Designing a minibinder against casein kinase II subunit alpha

The target was casein kinase II subunit alpha: MTCHLLLHCTLTPLFAWADRKHLPGRGKYSEVFEGINVVNYQKCVIKVLKPVKKKKIKREIKILQNLAGGPNVVALLDVVRDSQSKTPSLVFEYVNNTDFRTLYPRFVDYDVRYYIFELLKALDFCHSKGIMHRDVKPHNVMIDHERRKLRLIDWGLAEFYHQGI

The starting minibinder was: MDDDDFSDLLREAEKLYNSDRDNDDAFSRLMSIFSKYADHKNPGVRRDAFSILDFLRAIYSLRS

Co-folded model of the target and the binder:
Amino acid sequence: MTCHLLLHCTLTPLFAWADRKHLPGRGKYSEVFEGINVVNYQKCVIKVLKPVKKKKIKREIKILQNLAGGPNVVALLDVVRDSQSKTPSLVFEYVNNTDFRTLYPRFVDYDVRYYIFELLKALDFCHSKGIMHRDVKPHNVMIDHERRKLRLIDWGLAEFYHQGI
Amino acid sequence: MDDDDFSDLLREAEKLYNSDRDNDDAFSRLMSIFSKYADHKNPGVRRDAFSILDFLRAIYSLRS
Repeated sequence: MTCHLLLHCTLTPLFAWADRKHLPGRGKYSEVFEGINVVNYQKCVIKVLKPVKKKKIKREIKILQNLAGGPNVVALLDVVRDSQSKTPSLVFEYVNNTDFRTLYPRFVDYDVRYYIFELLKALDFCHSKGIMHRDVKPHNVMIDHERRKLRLIDWGLAEFYHQGI
Repeated sequence: MDDDDFSDLLREAEKLYNSDRDNDDAFSRLMSIFSKYADHKNPGVRRDAFSILDFLRAIYSLRS
């Protein structure tokens, strides 16, 4: 059962969200919800950022904007601010992900080769832009297996490349 | 640092994706290929190689 909540936002009342317990959940810097665009009824993911330094928030947004349209990089659709808490939230494309502990046991050899290739498309792209993800792990690789779609998510630890590092 | 270094990893993955080979030794083959890059001079390439190796280990540990 999905609980639907309206996003409290001074700039755009276009999104509502629900707490889905199977999504990447509460993290050190954020909480993640499934949302819906109330105009076109498309699903999205809403990452509500906890109060942190503005520098970290701006860096994540800048990185996502620099990577916009890249192969298999999760798409940032909008940045919104809750009117009451003033907490910024990031709105992403929805990926109908299956938990990797359930999904990976089903992979045949072709699936493994396919998704390694798809993952490296994202990594090659971000490196071409001088950006390192720095947190590549199963929790950050969203896979919609039915559609053969992979997205590398959670760029919150990403950095611009520094020579010698 | 050289963009061609990262392209080598993608090229290896593309070869494996396009292979007609049977799937019986995919883990061993993939581990062998990406392990070669774990000692690469470019630290970004090393990081990607370790990430891929960890990803492979996660897949195959759960399959068994």

All structures and binding outcomes here were predicted by computer, not measured in an experiment.

The first variant changed the binder's alanine 13 to glutamine and aspartate 48 to leucine. In the starting design, our initial reference, Ala13 on helix 1 touched the target's Phe117, while Asp48 on helix 3 met its Leu123 and hydrogen-bonded to its His127. The variant was expected to be a far weaker binder. Gln13 reached the target's Arg113 backbone, but Leu48 lost the histidine bond, perhaps at greater cost.

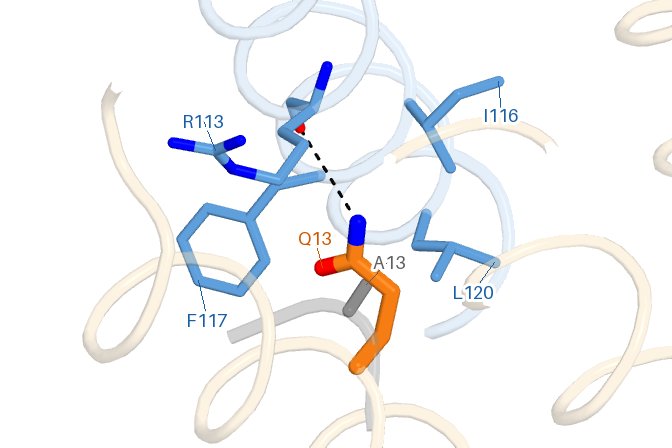
Alanine 13 to glutamine, with the old side chain gray, the new one orange, and target Arg113, Ile116, Phe117 and Leu120 blue. These views use one predicted model apiece and draw its polar contacts as dashes; the text goes by what most predictions agree on, which may be fewer bonds.

Next came glutamate 14 to arginine, at a helix 1 position resting against the target's Phe117. A weaker binder was expected. Arginine kept that contact, so the reversed charge may have been responsible.

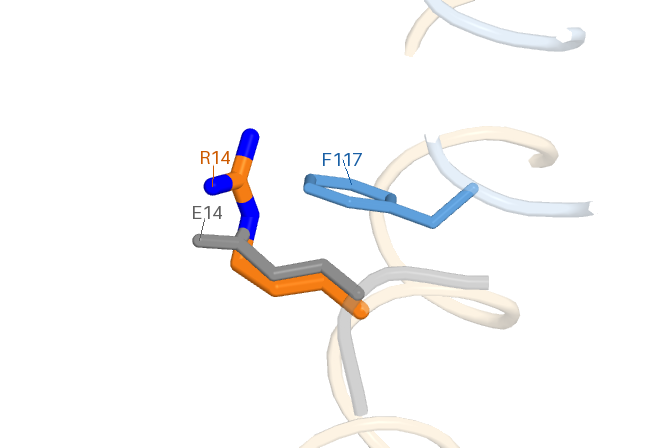
Glutamate 14 to arginine, beside target Phe117.

Alanine 26 to arginine was paired with leucine 62 to isoleucine. On helix 2, Ala26 had touched the target's Asp109; on helix 3, Leu62 lay against its Phe100, Tyr104 and Pro105. This pair was expected to make a much weaker binder. Ile62 kept those partners, but Arg26 sat near the target's Arg113, suggesting repulsion between positive charges.

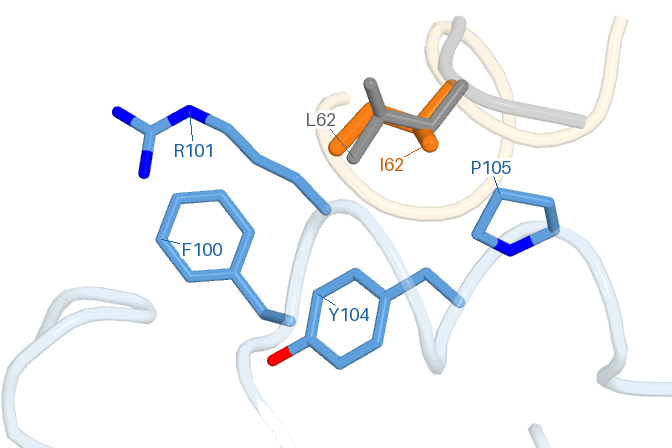
Leucine 62 to isoleucine, among target Phe100, Arg101, Tyr104 and Pro105.

Glutamate 14 to isoleucine revisited the contact with the target's Phe117. The expectation was a far weaker binder. Isoleucine still touched the ring, although the binder's Leu10 no longer did. Possibly its branched side chain suited the helix poorly, or glutamate's charge was missed.

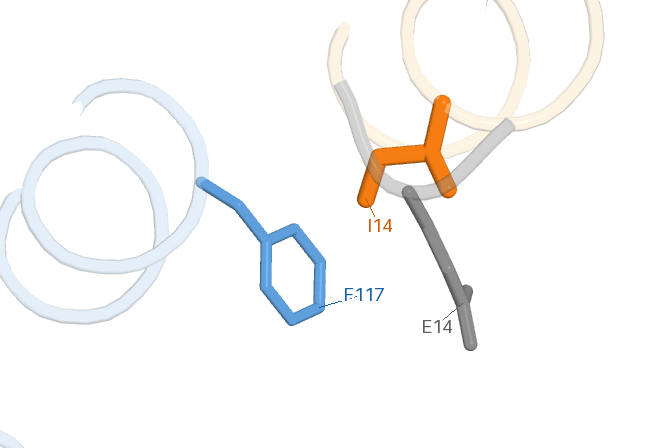
Glutamate 14 to isoleucine, beside target Phe117.

Another variant combined phenylalanine 6 to methionine with leucine 16 to tyrosine, both on helix 1. Phe6 had touched the target's His127, and Leu16 leaned on its Arg113, adding a backbone hydrogen bond. It was expected to be a weaker binder. Met6 also reached the target's Asp124, while Tyr16 lost the hydrogen bond. Either substitution could have been responsible.

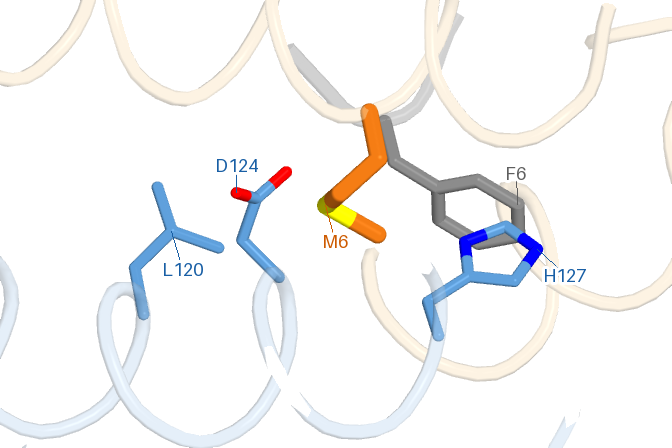
Phenylalanine 6 to methionine, near target Leu120, Asp124 and His127.

Leucine 9 to phenylalanine came with leucine 56 to phenylalanine. Leu9 had only grazed the target's Leu120, and Leu56 rested on its Ile116. The result was expected to be about as strong a binder as the reference, which stayed in place. Phe9 settled against the target's Leu120 and Phe56 added its Val112, but the binder's Phe34 left Ile116, so gains and losses may have cancelled.

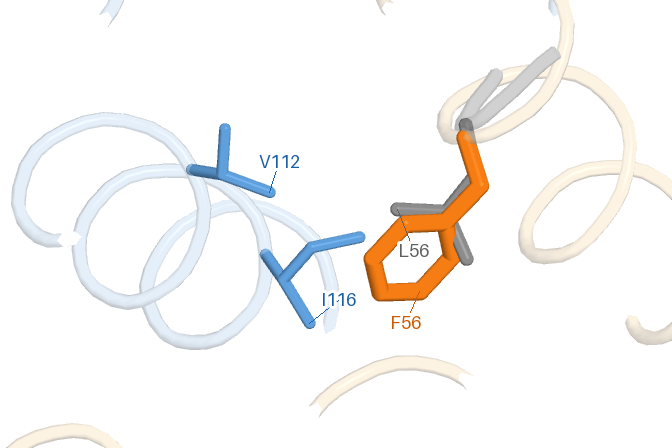
Leucine 56 to phenylalanine, beside target Val112 and Ile116.

Alanine 13 to histidine altered only the small residue facing the target's Phe117. This was expected to give a weaker binder. Histidine hydrogen-bonded to the target backbone at Arg113 and Phe117, while the binder's Leu16 and Ser19 lost their bonds to Arg113. A polar ring may have fitted this greasy patch poorly.

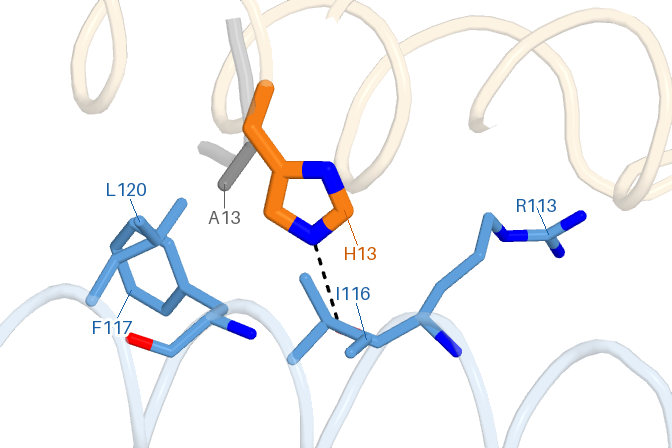
Alanine 13 to histidine, among target Arg113, Ile116, Phe117 and Leu120.

Phenylalanine 6 to methionine, beside the target's His127, then returned with arginine 63 to glutamine. Near the end of helix 3, Arg63 had touched the target's Pro105 and hydrogen-bonded to its Phe107 backbone. The variant was expected to be a stronger binder, and it became the reference. Gln63 added a bond to the target's Tyr104 backbone, Met6 spread across its Leu123, Asp124 and His127, and the binder's Ser7 bonded to Asp124. Either site could have supplied the gain.

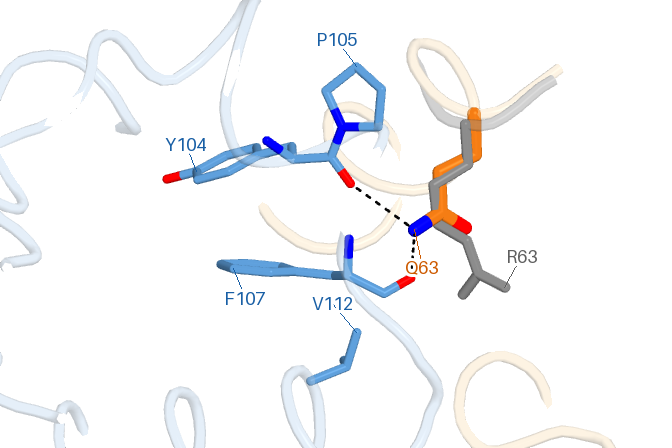
Arginine 63 to glutamine, near target Tyr104, Pro105, Phe107 and Val112.

On that background came serine 7 to leucine and leucine 62 to arginine. Ser7 had bonded to the target's Asp124, and Leu62 sat against its Phe100, Tyr104 and Pro105. A much weaker binder was expected. Leu7 lost the hydrogen bonds, and Arg62 left Tyr104 and approached the target's positively charged Arg101. Both changes plausibly hurt.

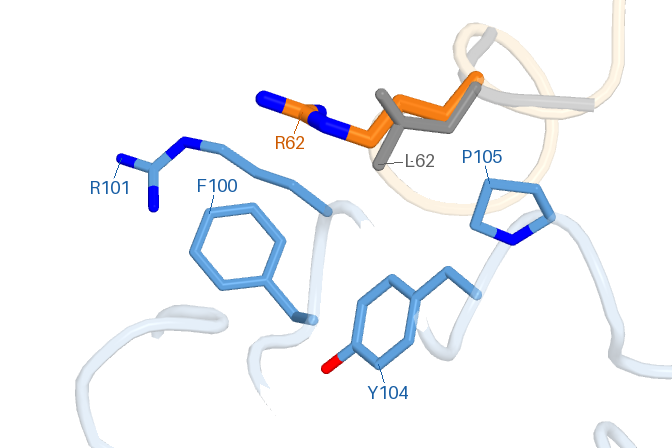
Leucine 62 to arginine, among target Phe100, Arg101, Tyr104 and Pro105.

Aspartate 3 to glycine accompanied leucine 10 to aspartate on helix 1. Asp3 had no lasting partner, whereas Leu10 nestled among the target's Phe117, Leu120, Lys121 and Asp124. The design was expected to be a far weaker binder. Asp10 gave up that packing and placed a negative charge beside Asp124, probably the main problem, though glycine can also loosen a helix.

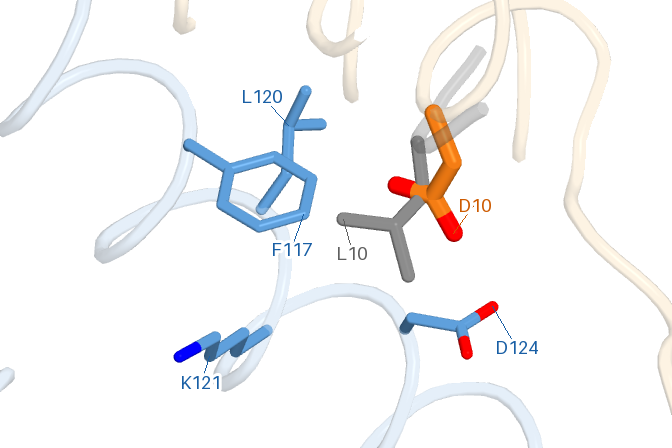
Leucine 10 to aspartate, among target Phe117, Leu120, Lys121 and Asp124.

The next substitutions were methionine 1 to glutamate and leucine 16 to tyrosine. Terminal Met1 made no consistent contact, while Leu16 touched and hydrogen-bonded to the target's Arg113. Together they were expected to yield a weaker binder. Glu1 stayed free and Tyr16 kept both interactions, so the contacts explained little, although tyrosine here had now featured in two setbacks.

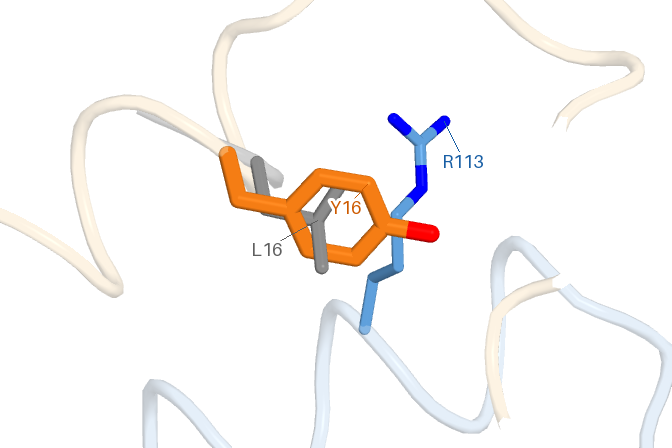
Leucine 16 to tyrosine, beside target Arg113.

Leucine 16 to serine was tried with isoleucine 59 to methionine. Leu16 had leaned on the target's Arg113, and Ile59 on helix 3 met its Tyr104, Phe107 and Val112. This variant was expected to be a much weaker binder. Ser16 kept only the backbone bond, and Met59 additionally reached the target's Ile116. Lost leucine packing or methionine's flexibility may have outweighed that addition.

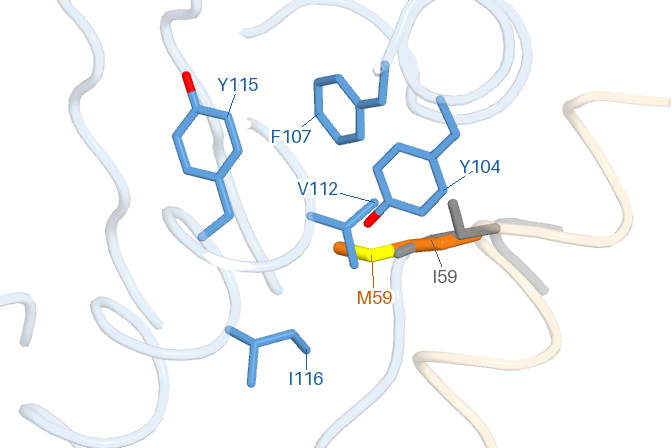
Isoleucine 59 to methionine, among target Tyr104, Phe107, Val112, Tyr115 and Ile116.

Phenylalanine 55 to valine replaced a helix 3 ring touching the target's Tyr104, Ile116, Lys137, Pro138 and Val141. A stronger binder was expected, and Val55 joined the reference. Valine kept only Lys137 and Pro138, while the binder's Ala58 regained contact with Tyr104. The contacts alone did not explain the gain; perhaps the smaller residue let the helix settle more comfortably.

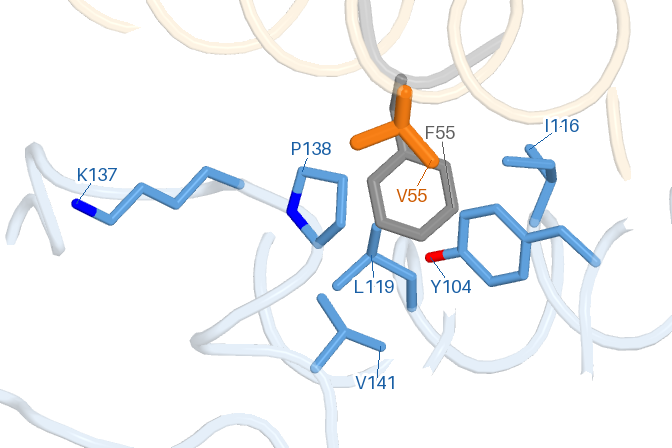
Phenylalanine 55 to valine, among target Tyr104, Ile116, Leu119, Lys137, Pro138 and Val141.

Then came glutamate 14 to methionine and serine 19 to asparagine. Glu14 had touched the target's Phe117, and the backbone of Ser19 bonded to its Arg113. The expectation was a far weaker binder. Neither new residue held a contact, and the binder shifted on the target. Losing Glu14 was a plausible cause, given the earlier single substitutions there.

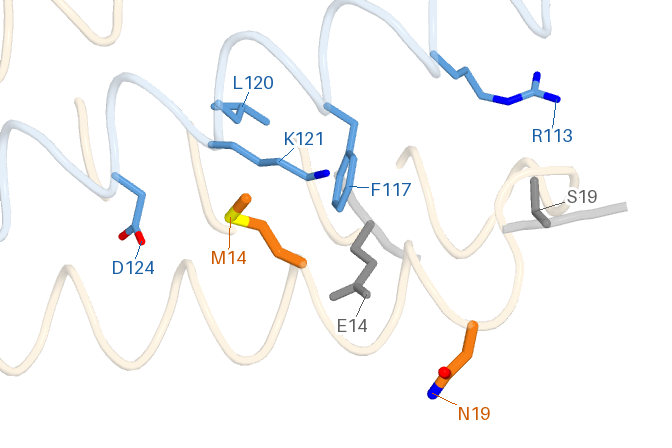
Glutamate 14 to methionine and serine 19 to asparagine, with target Arg113, Phe117, Leu120, Lys121 and Asp124.

Alanine 13 to tyrosine was combined with aspartate 20 to tryptophan. Ala13 only brushed the target's Phe117 and Leu120, and Asp20, in a loop, had no regular partner. The pair was expected to make a stronger binder, and both were carried forward. Tyr13 lay against the target's Arg113, Ile116, Phe117 and Leu120 and bonded to the Arg113 backbone. Trp20 also met that arginine, which the binder's Leu16 released. Aromatic rings suit both hydrophobic surfaces and arginine's flat charged group, so either may have helped.

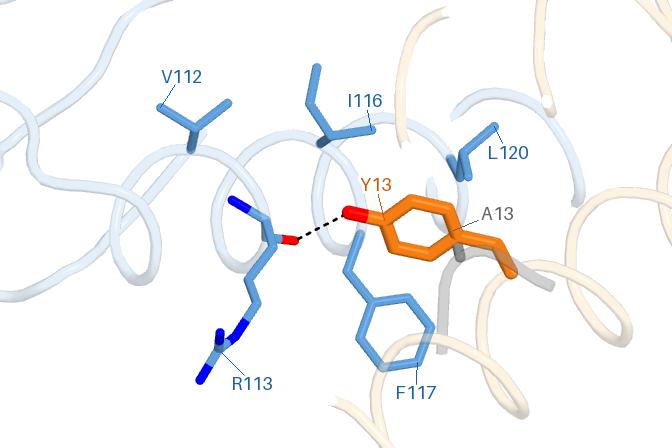
Alanine 13 to tyrosine, among target Val112, Arg113, Ile116, Phe117 and Leu120.

Tyrosine 13 to methionine came with leucine 62 to phenylalanine. Tyr13 had covered the target's patch from Arg113 to Leu120, and Leu62 its Phe100, Tyr104 and Pro105. The result was expected to be a much weaker binder. Met13 kept the hydrophobic partners but lost Arg113, while Phe62 added the target's Arg101. The missing hydrogen bond or extra bulk at position 62 could have been the cause.

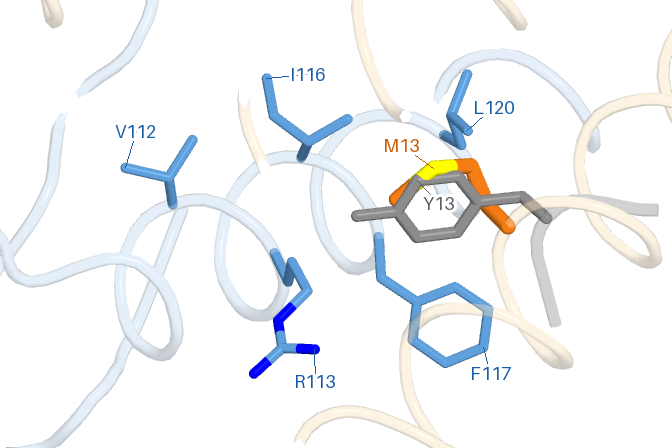
Tyrosine 13 to methionine, among target Val112, Arg113, Ile116, Phe117 and Leu120.

The best design overall, expected to be a far stronger binder than the start, carried Met6, Tyr13, Trp20, Val55 and Gln63: MDDDDMSDLLREYEKLYNSWRDNDDAFSRLMSIFSKYADHKNPGVRRDAFSILDVLRAIYSLQS

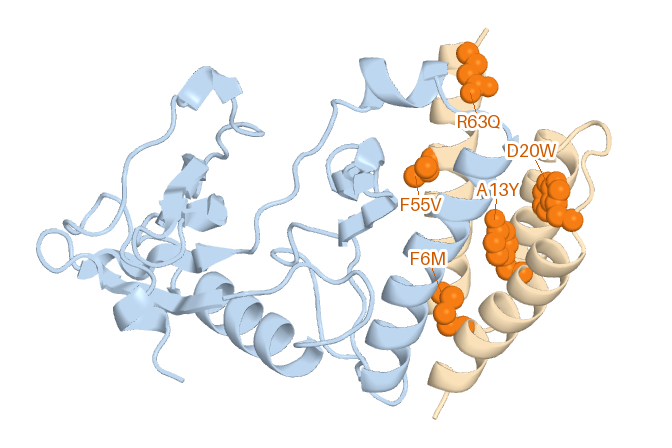
The final complex, with the target pale blue, the binder pale orange and the substituted side chains as orange spheres.

So what did this target want? On the binder's first helix, the predictions favored hydrophobic Leu10 and aromatic Tyr13 against the target's Phe117 and Leu120, with Trp20 in the following loop beside its Arg113. They also favored keeping acidic Glu14, with flexible Met6 and small, polar Ser7 near the target's Asp124. On the third helix, they favored polar Asp48 at the target's His127, compact Val55 at its Lys137 and Pro138, aliphatic Ile59 and Leu62 around its Tyr104, and Gln63 bonding to the nearby backbone. Of the retained substitutions, only Val55 was tested alone.

The predictions argued against placing like charges beside the target's Arg101, Arg113 or Asp124, against replacing the binder's Glu14 or Leu62, and against assuming that a side chain with more contacts would be better.